# Mutating a minibinder against a Vibrionaceae outer membrane protein

The target was an outer membrane protein beta-barrel domain-containing protein from Vibrionaceae.

Target sequence: MKRIGLAVTLLLSAAPASADLLGFSVGATVGGARVEYQGNDNTGVEYGINGAYHLNDIFSVHAGVVQGSADVDAPNQRAKNEIDYTAFPLTLRADLPLVIGSVYGKLGTNYYDYDVDQSGQPRESDDGWGFAGGAGVVFTMLPFIDLSLNYEYRDMGDVTNNSILFGISAGL

Starting binder sequence: QRYRRRYRRRGGEEEEEELTEEQIEILEAMIRITVDYSGDFDDDSAEAALDLFRAAVPNDENYETFKRLLYDAMN

Here is the predicted structure of the unmutated complex.
Amino acid sequence: MKRIGLAVTLLLSAAPASADLLGFSVGATVGGARVEYQGNDNTGVEYGINGAYHLNDIFSVHAGVVQGSADVDAPNQRAKNEIDYTAFPLTLRADLPLVIGSVYGKLGTNYYDYDVDQSGQPRESDDGWGFAGGAGVVFTMLPFIDLSLNYEYRDMGDVTNNSILFGISAGL
Amino acid sequence: QRYRRRYRRRGGEEEEEELTEEQIEILEAMIRITVDYSGDFDDDSAEAALDLFRAAVPNDENYETFKRLLYDAMN
């Protein structure tokens, strides 16, 4: 706990002299997930919550948790594959202001945990660390909140995850 | 710094303005892209999205706009 407080204090001390301190924001997402496993594409829905610490007007650190479930119709119609996953992304994000709001990119890592249920086979699961990246567009059209359209890529070992998410975020 | 603007509040909360036509078009596009990408965005997912938006969007007209746009995209 004290080391986290020290790190925050050091980051704030390196900021330009300003009356406005860099703050935290929180957000939530919902949307579509696409998950590739063993050459098969699976689709479903993903939900998430996230927090961000804004280092300056351009850079922020984002962390969160997402949970999704994706299904594929098996060719024989009697078997179903289901991939359930939880991921904990940690990324550095950079924003570029535009007329309509901003665009962003982010890069980092995620800790993932997924399960694959295939009819007629043992349940398979794995966890680990993989690359995480994303890009999106942010709109400031409502007071106190930002809306966003987000693309997320996650390397989850033998699973590749691509999601498109609608997001809402607010500063604290 | 000498001049401070005073805001009038009504109903005990800050007023949220209604979305403009241009903002509604942007929001519609965002929602449609998201729903189309999922392939089969079901009613349970819609309820979760609406619960999220209700928590963040206090204006009733804006919430009803979100709801209309979401269900339109699902059909």

All structures and mutation effects described here were computed, and none was measured in an experiment.

## Glu16Met, Ile33Leu and Phe53Leu

In the starting binder, Glu16 lay against target Pro143, Ile33 against target Leu149, and Phe53 against target Ile168. With all three replaced, the variant was expected to be a far weaker binder. No reliable complex emerged, so the loss could not be traced to one mutation.

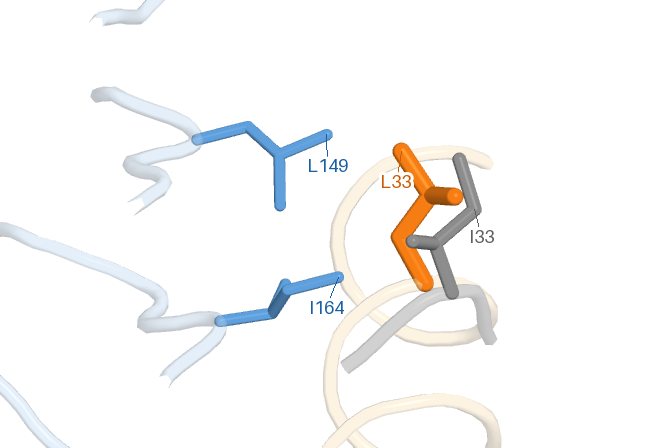
Binder Ile33Leu, with the old side chain in gray, the new one in orange, and target Leu149 and Ile164 in blue. Each close-up shows one of several predicted models, with close polar atoms joined by dashes; a bond that most other predictions lack is treated as absent in the text.

## Ile26Val, Asp44Asn and Leu52Ile

Binder Ile26 contacted target Phe139 and Met141, Asp44 grazed target Tyr47, and Leu52 met target Ala28 and Ile168. Predicted binding was about unchanged, and the starting design was retained. Val26 and Ile52 preserved the old contacts, Ile52 added target Val8, and Asn44 reached target Met1. The similar side chains probably did much the same jobs.

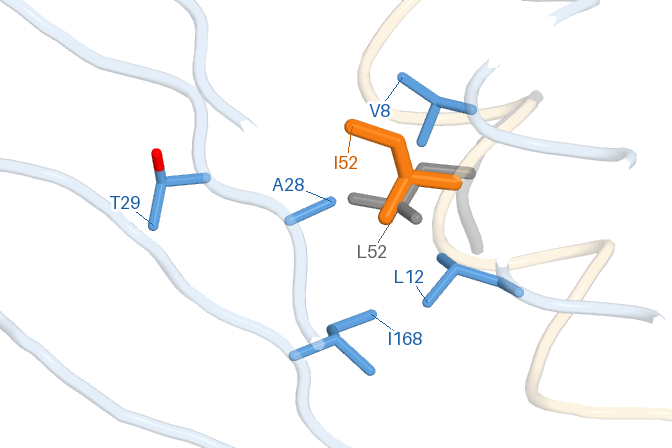
Binder Leu52Ile with target Val8, Leu12, Ala28 and Ile168.

## Leu52Trp

Binder Leu52, on helix 3 against target Ala28 and Ile168, became tryptophan. A much weaker binder was predicted. The binder adopted a different pose, with Trp52 on target Tyr104 and Gly105, suggesting that the original site could not accommodate the large ring system.

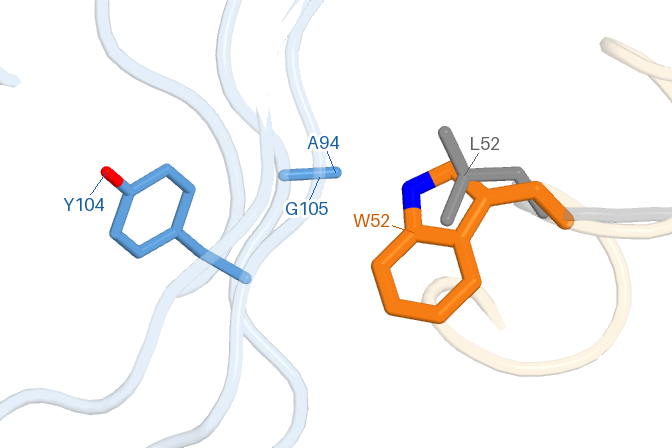
Binder Leu52Trp with target Ala94, Tyr104 and Gly105.

## Tyr37Val, Leu52Arg and Phe53Ala

Binder Tyr37 lay across target Gly32, Arg34 and Asn162 to Ile164, with a backbone hydrogen bond to Arg34 and another hydrogen bond to the backbone of Asn162. Binder Leu52 and Phe53 shared target Ile168.

This combination was expected to bind far more weakly, and its placement was uncertain. Removing aromatic surface and putting a charge against nonpolar residues could both have contributed.

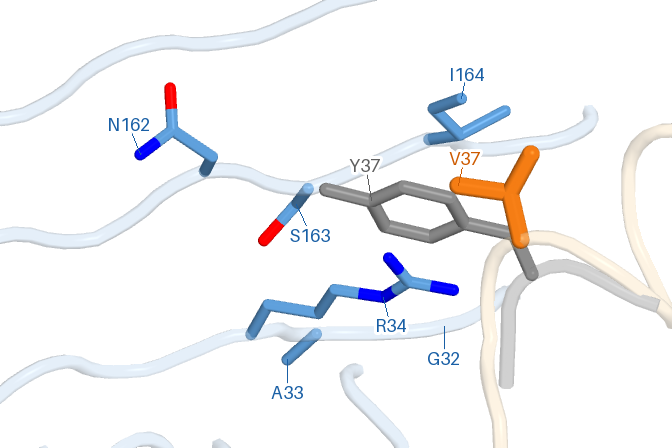
Binder Tyr37Val with target Gly32 to Arg34 and Asn162 to Ile164.

## Leu19Phe, Met30Lys and Leu52Ile

Binder Leu19 touched target Met141 and Leu142, and Leu52 touched target Ala28 and Ile168. Binder Met30, on helix 2, nestled among target Phe139, Leu147, Ser148, Leu149 and Phe166. The prediction was for a far weaker binder, with no dependable pose. A lysine charge in that largely hydrophobic patch was a plausible cause, although it was not tested alone.

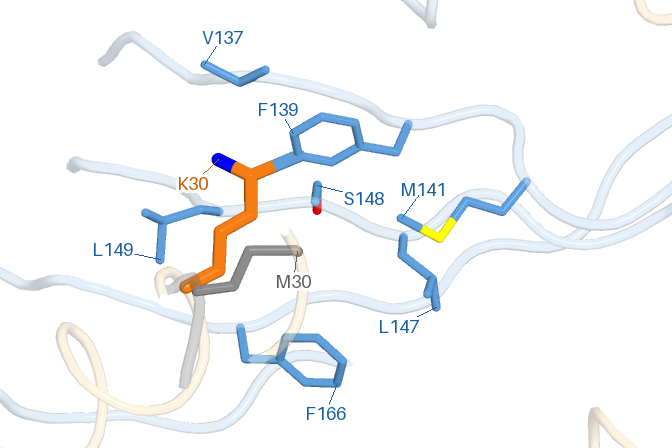
Binder Met30Lys with target Phe139, Leu147, Leu149 and Phe166.

## Ala48Val

Binder Ala48, on helix 3, rested against target Tyr47. With valine there, the design was expected to be a stronger binder and became the best design so far. Val48 met the same tyrosine, and its extra methyl groups probably covered the aromatic ring more fully.

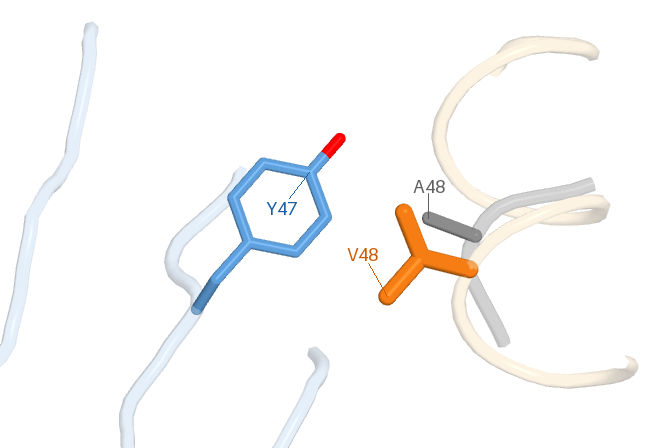
Binder Ala48Val with target Tyr47.

## Leu52Ile

In the design carrying Val48, binder Leu52 contacted target Ala28. Isoleucine was expected to make it neither a stronger nor a weaker binder, and was not kept. The pose shifted, Ile52 touched target Ala28, Val30 and Ile168, and binder Ser45 gained target Val45. A wider set of contacts thus brought no evident benefit.

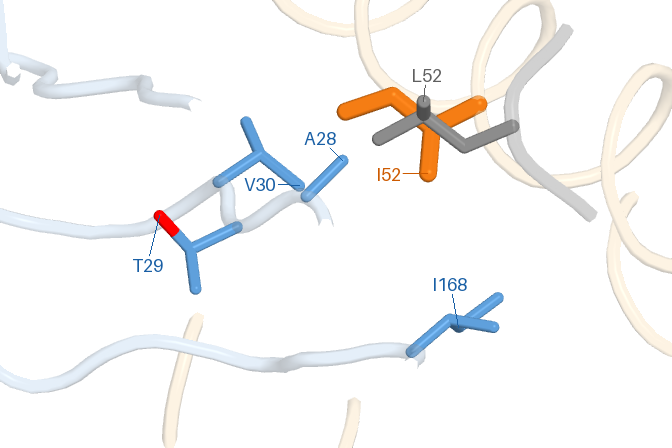
Binder Leu52Ile with target Ala28, Thr29, Val30 and Ile168.

## Arg2Ser

Binder Arg2, on helix 1, only brushed target Asp57. The serine variant was expected to be a comparable binder and was set aside. The pose moved somewhat and Ser2 had no persistent target contact, so the arginine had probably contributed little.

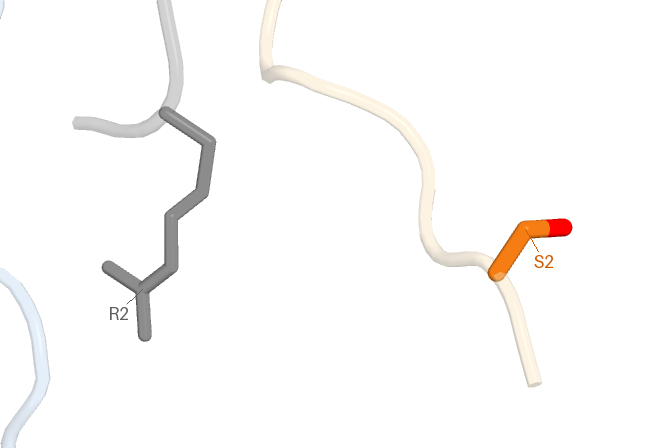
Binder Arg2Ser, with no target residue near enough to draw.

## Arg9Gln, Ser38Ala and Ser45Ala

Binder Arg9 had no lasting contact with the target, while Ser38 skimmed target Gly32, Thr43, Gly44 and Val45. Binder Ser45 lay against target Tyr47 and hydrogen-bonded to it. Together the mutations were expected to give a stronger binder, and all three joined Val48 in the best design so far.

In a shifted pose, Ala45 sat on target Val45 without the former hydrogen bond, Ala38 remained in marginal contact, and Gln9 found no partner. Alanine may have helped by favoring the helices and presenting a less polar surface, but no single mutation could be credited.

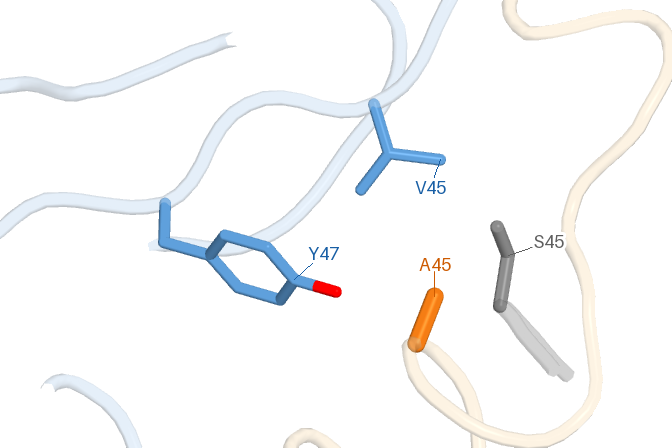
Binder Ser45Ala with target Val45 and Tyr47.

## Thr34Ile, Tyr37Phe and Leu52Ile

Binder Thr34 sat on target Gly31, Tyr37 hydrogen-bonded with target Arg34 and Asn162, and Leu52 now touched target Val8 and Ala28. Expected binding fell sharply, and the variant could not be placed reliably. Since Leu52Ile had been tolerated earlier, the likelier causes were the missing tyrosine hydroxyl or extra bulk against target Gly31.

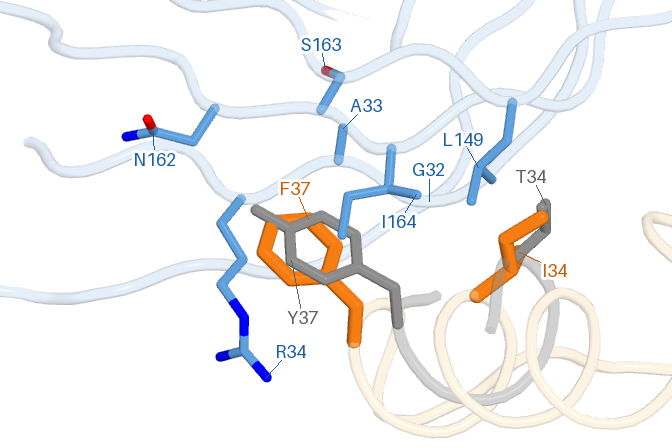
Binder Tyr37Phe and Thr34Ile with target Gly32, Arg34, Leu149, Asn162 and Ile164.

## Gln1Arg, Tyr3Gln and Tyr7Phe

None of these residues near the binder's N-terminus engaged the target consistently. A binder of similar strength was predicted, and the mutations were not carried forward. The replacements also lacked stable contacts, consistent with this segment lying outside the interface.

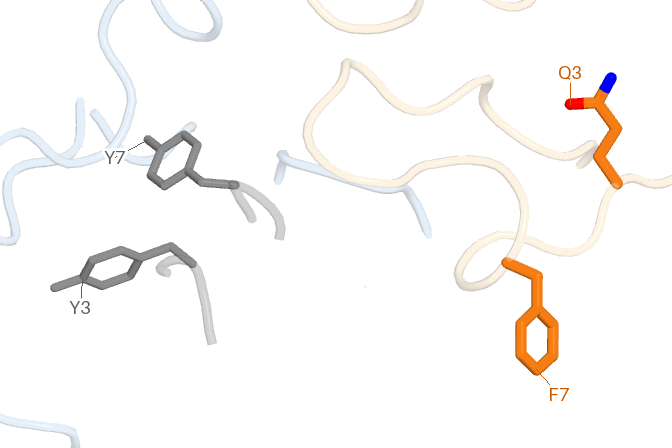
Binder Tyr7Phe and Tyr3Gln, with no target residue close enough to show.

## Met30Phe

Binder Met30, still among target Phe139, Leu147, Ser148, Leu149 and Phe166, became phenylalanine. The result was expected to be a far weaker binder.

Phe30 exchanged target Leu147 for Val137. Binder Gln23 and Thr34 gained contacts, but binder Leu19 and Phe53 lost target Leu142, and binder Ile26 lost target Met141. The rigid ring may have fitted less well than flexible methionine, loosening the hold on that target loop.

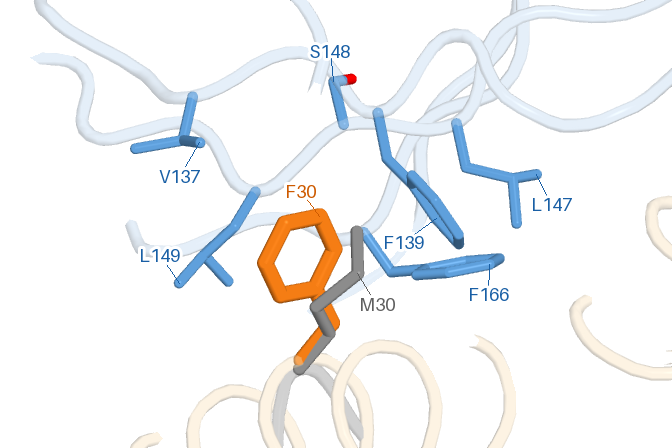
Binder Met30Phe with target Val137, Phe139, Leu147, Leu149 and Phe166.

## Ile33Trp

Binder Ile33, on helix 2, leaned on target Leu149. Tryptophan here was expected to make a much weaker binder. Trp33 still touched the same leucine, so the contacts did not explain the drop, though its bulk may have been awkward.

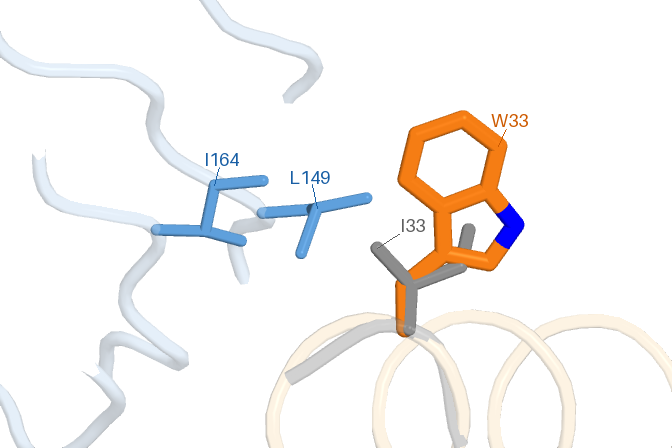
Binder Ile33Trp with target Leu149 and Ile164.

## Leu27Tyr, Ala38Phe and Phe41Gly

Binder Leu27 contacted target Phe166, Ala38 lightly touched target Gly32, Thr43 and Gly44, and Phe41 covered target Val30 and Gly31. Modelling pointed to a far weaker binder and gave no trustworthy pose. Crowding at binder positions 27 and 38, or loss of the ring at 41, could each have been responsible.

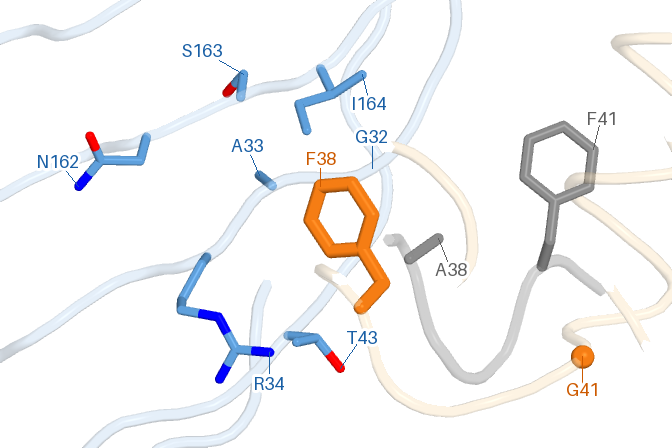
Binder Ala38Phe and Phe41Gly with target Gly32, Arg34, Thr43 and Ile164.

## Gln23Glu, Thr34Ile and Val48Ile

Binder Gln23 met target Met141, Thr34 met target Gly31, and Val48 met target Gly5 and Tyr47. This variant was expected to be a far weaker binder than the best design so far.

The binder lay differently, with Glu23 on target Leu98 and Val99, Ile34 on target Ala135, Gly136 and Tyr151, and Ile48 on target Phe166. Thr34Ile had now appeared in two large predicted losses, which cast suspicion on it without isolating it.

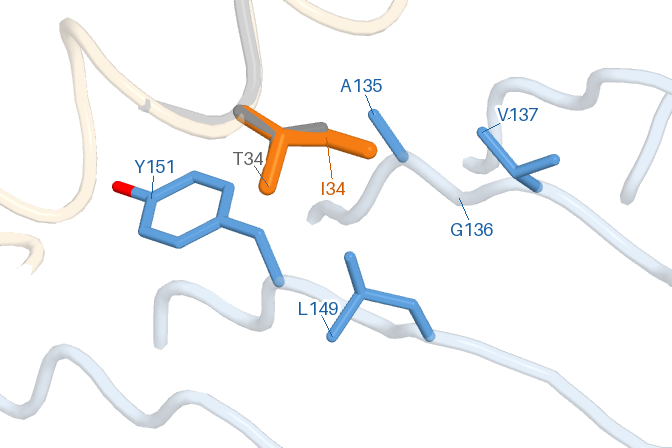
Binder Thr34Ile with target Ala135, Gly136 and Tyr151.

## Phe66Val

Binder Phe66 reached from helix 4 to target Phe166. A weaker binder was expected with valine, which made no regular target contact. As the pose shifted, binder Leu27, Ala45 and Leu52 gained contacts, but binder Leu19 lost target Met141 and Leu142, and Leu52 lost target Val8. Valine was probably too short to replace the aromatic pairing.

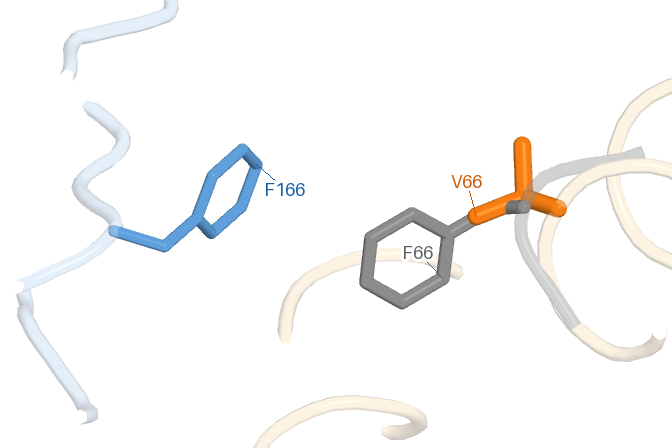
Binder Phe66Val with target Phe166.

## Leu27Asp

Binder Leu27, on helix 2, also rested on target Phe166. The aspartate variant was expected to be a far weaker binder, and no convincing complex was obtained. A carboxylate was probably costly to bury against the nonpolar ring, and may also have destabilized the helix.

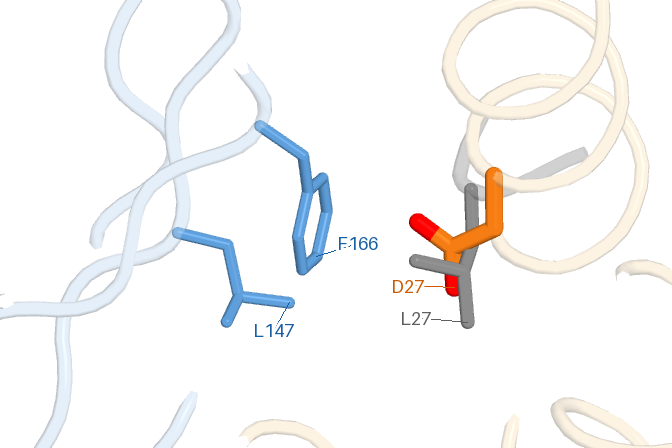
Binder Leu27Asp with target Leu147 and Phe166.

## The best design and what the target favored

The best design overall carried Arg9Gln, Ser38Ala, Ser45Ala and Ala48Val. It was expected to be a far stronger binder than the starting design, and its interface was predicted with confidence.

Final binder sequence: QRYRRRYRQRGGEEEEEELTEEQIEILEAMIRITVDYAGDFDDDAAEVALDLFRAAVPNDENYETFKRLLYDAMN

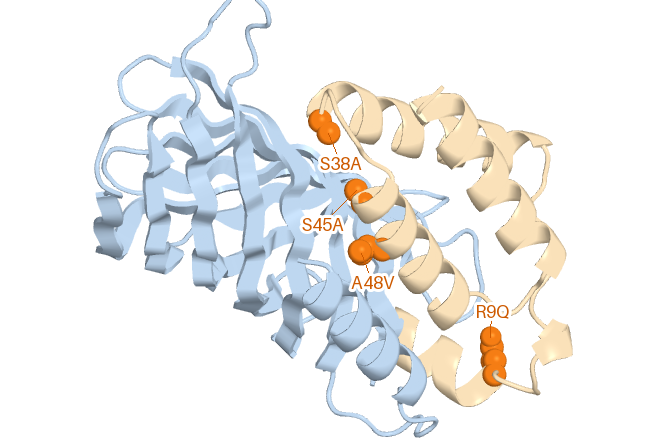
The final complex, with the target in pale blue, the binder in pale orange, and side chains that differ from the start as orange spheres.

The predictions favored a largely hydrophobic binder face with closely fitted side chains. On helix 2, that meant nonpolar Leu27 against target Phe166, flexible Met30 among target Phe139, Leu147 and Leu149, and medium-sized Ile33 on target Leu149, supported by aromatic Phe66 from helix 4. Small Thr34, hydrogen-bonding Tyr37 and aromatic Phe41 and Phe53 also seemed worth keeping in the binder, although they were changed only in combinations.

On binder helix 3, the predictions preferred valine to alanine at position 48, against target Tyr47, and accepted leucine or isoleucine at 52. Alanines at binder positions 38 and 45 were favored as a set with Gln9, while the mutations nearer the N-terminus made little difference. The predictions argued against a charge at binder position 27 and probably 30, a shortened side chain at 66, and bulky aromatic replacements at 30, 33 or 52.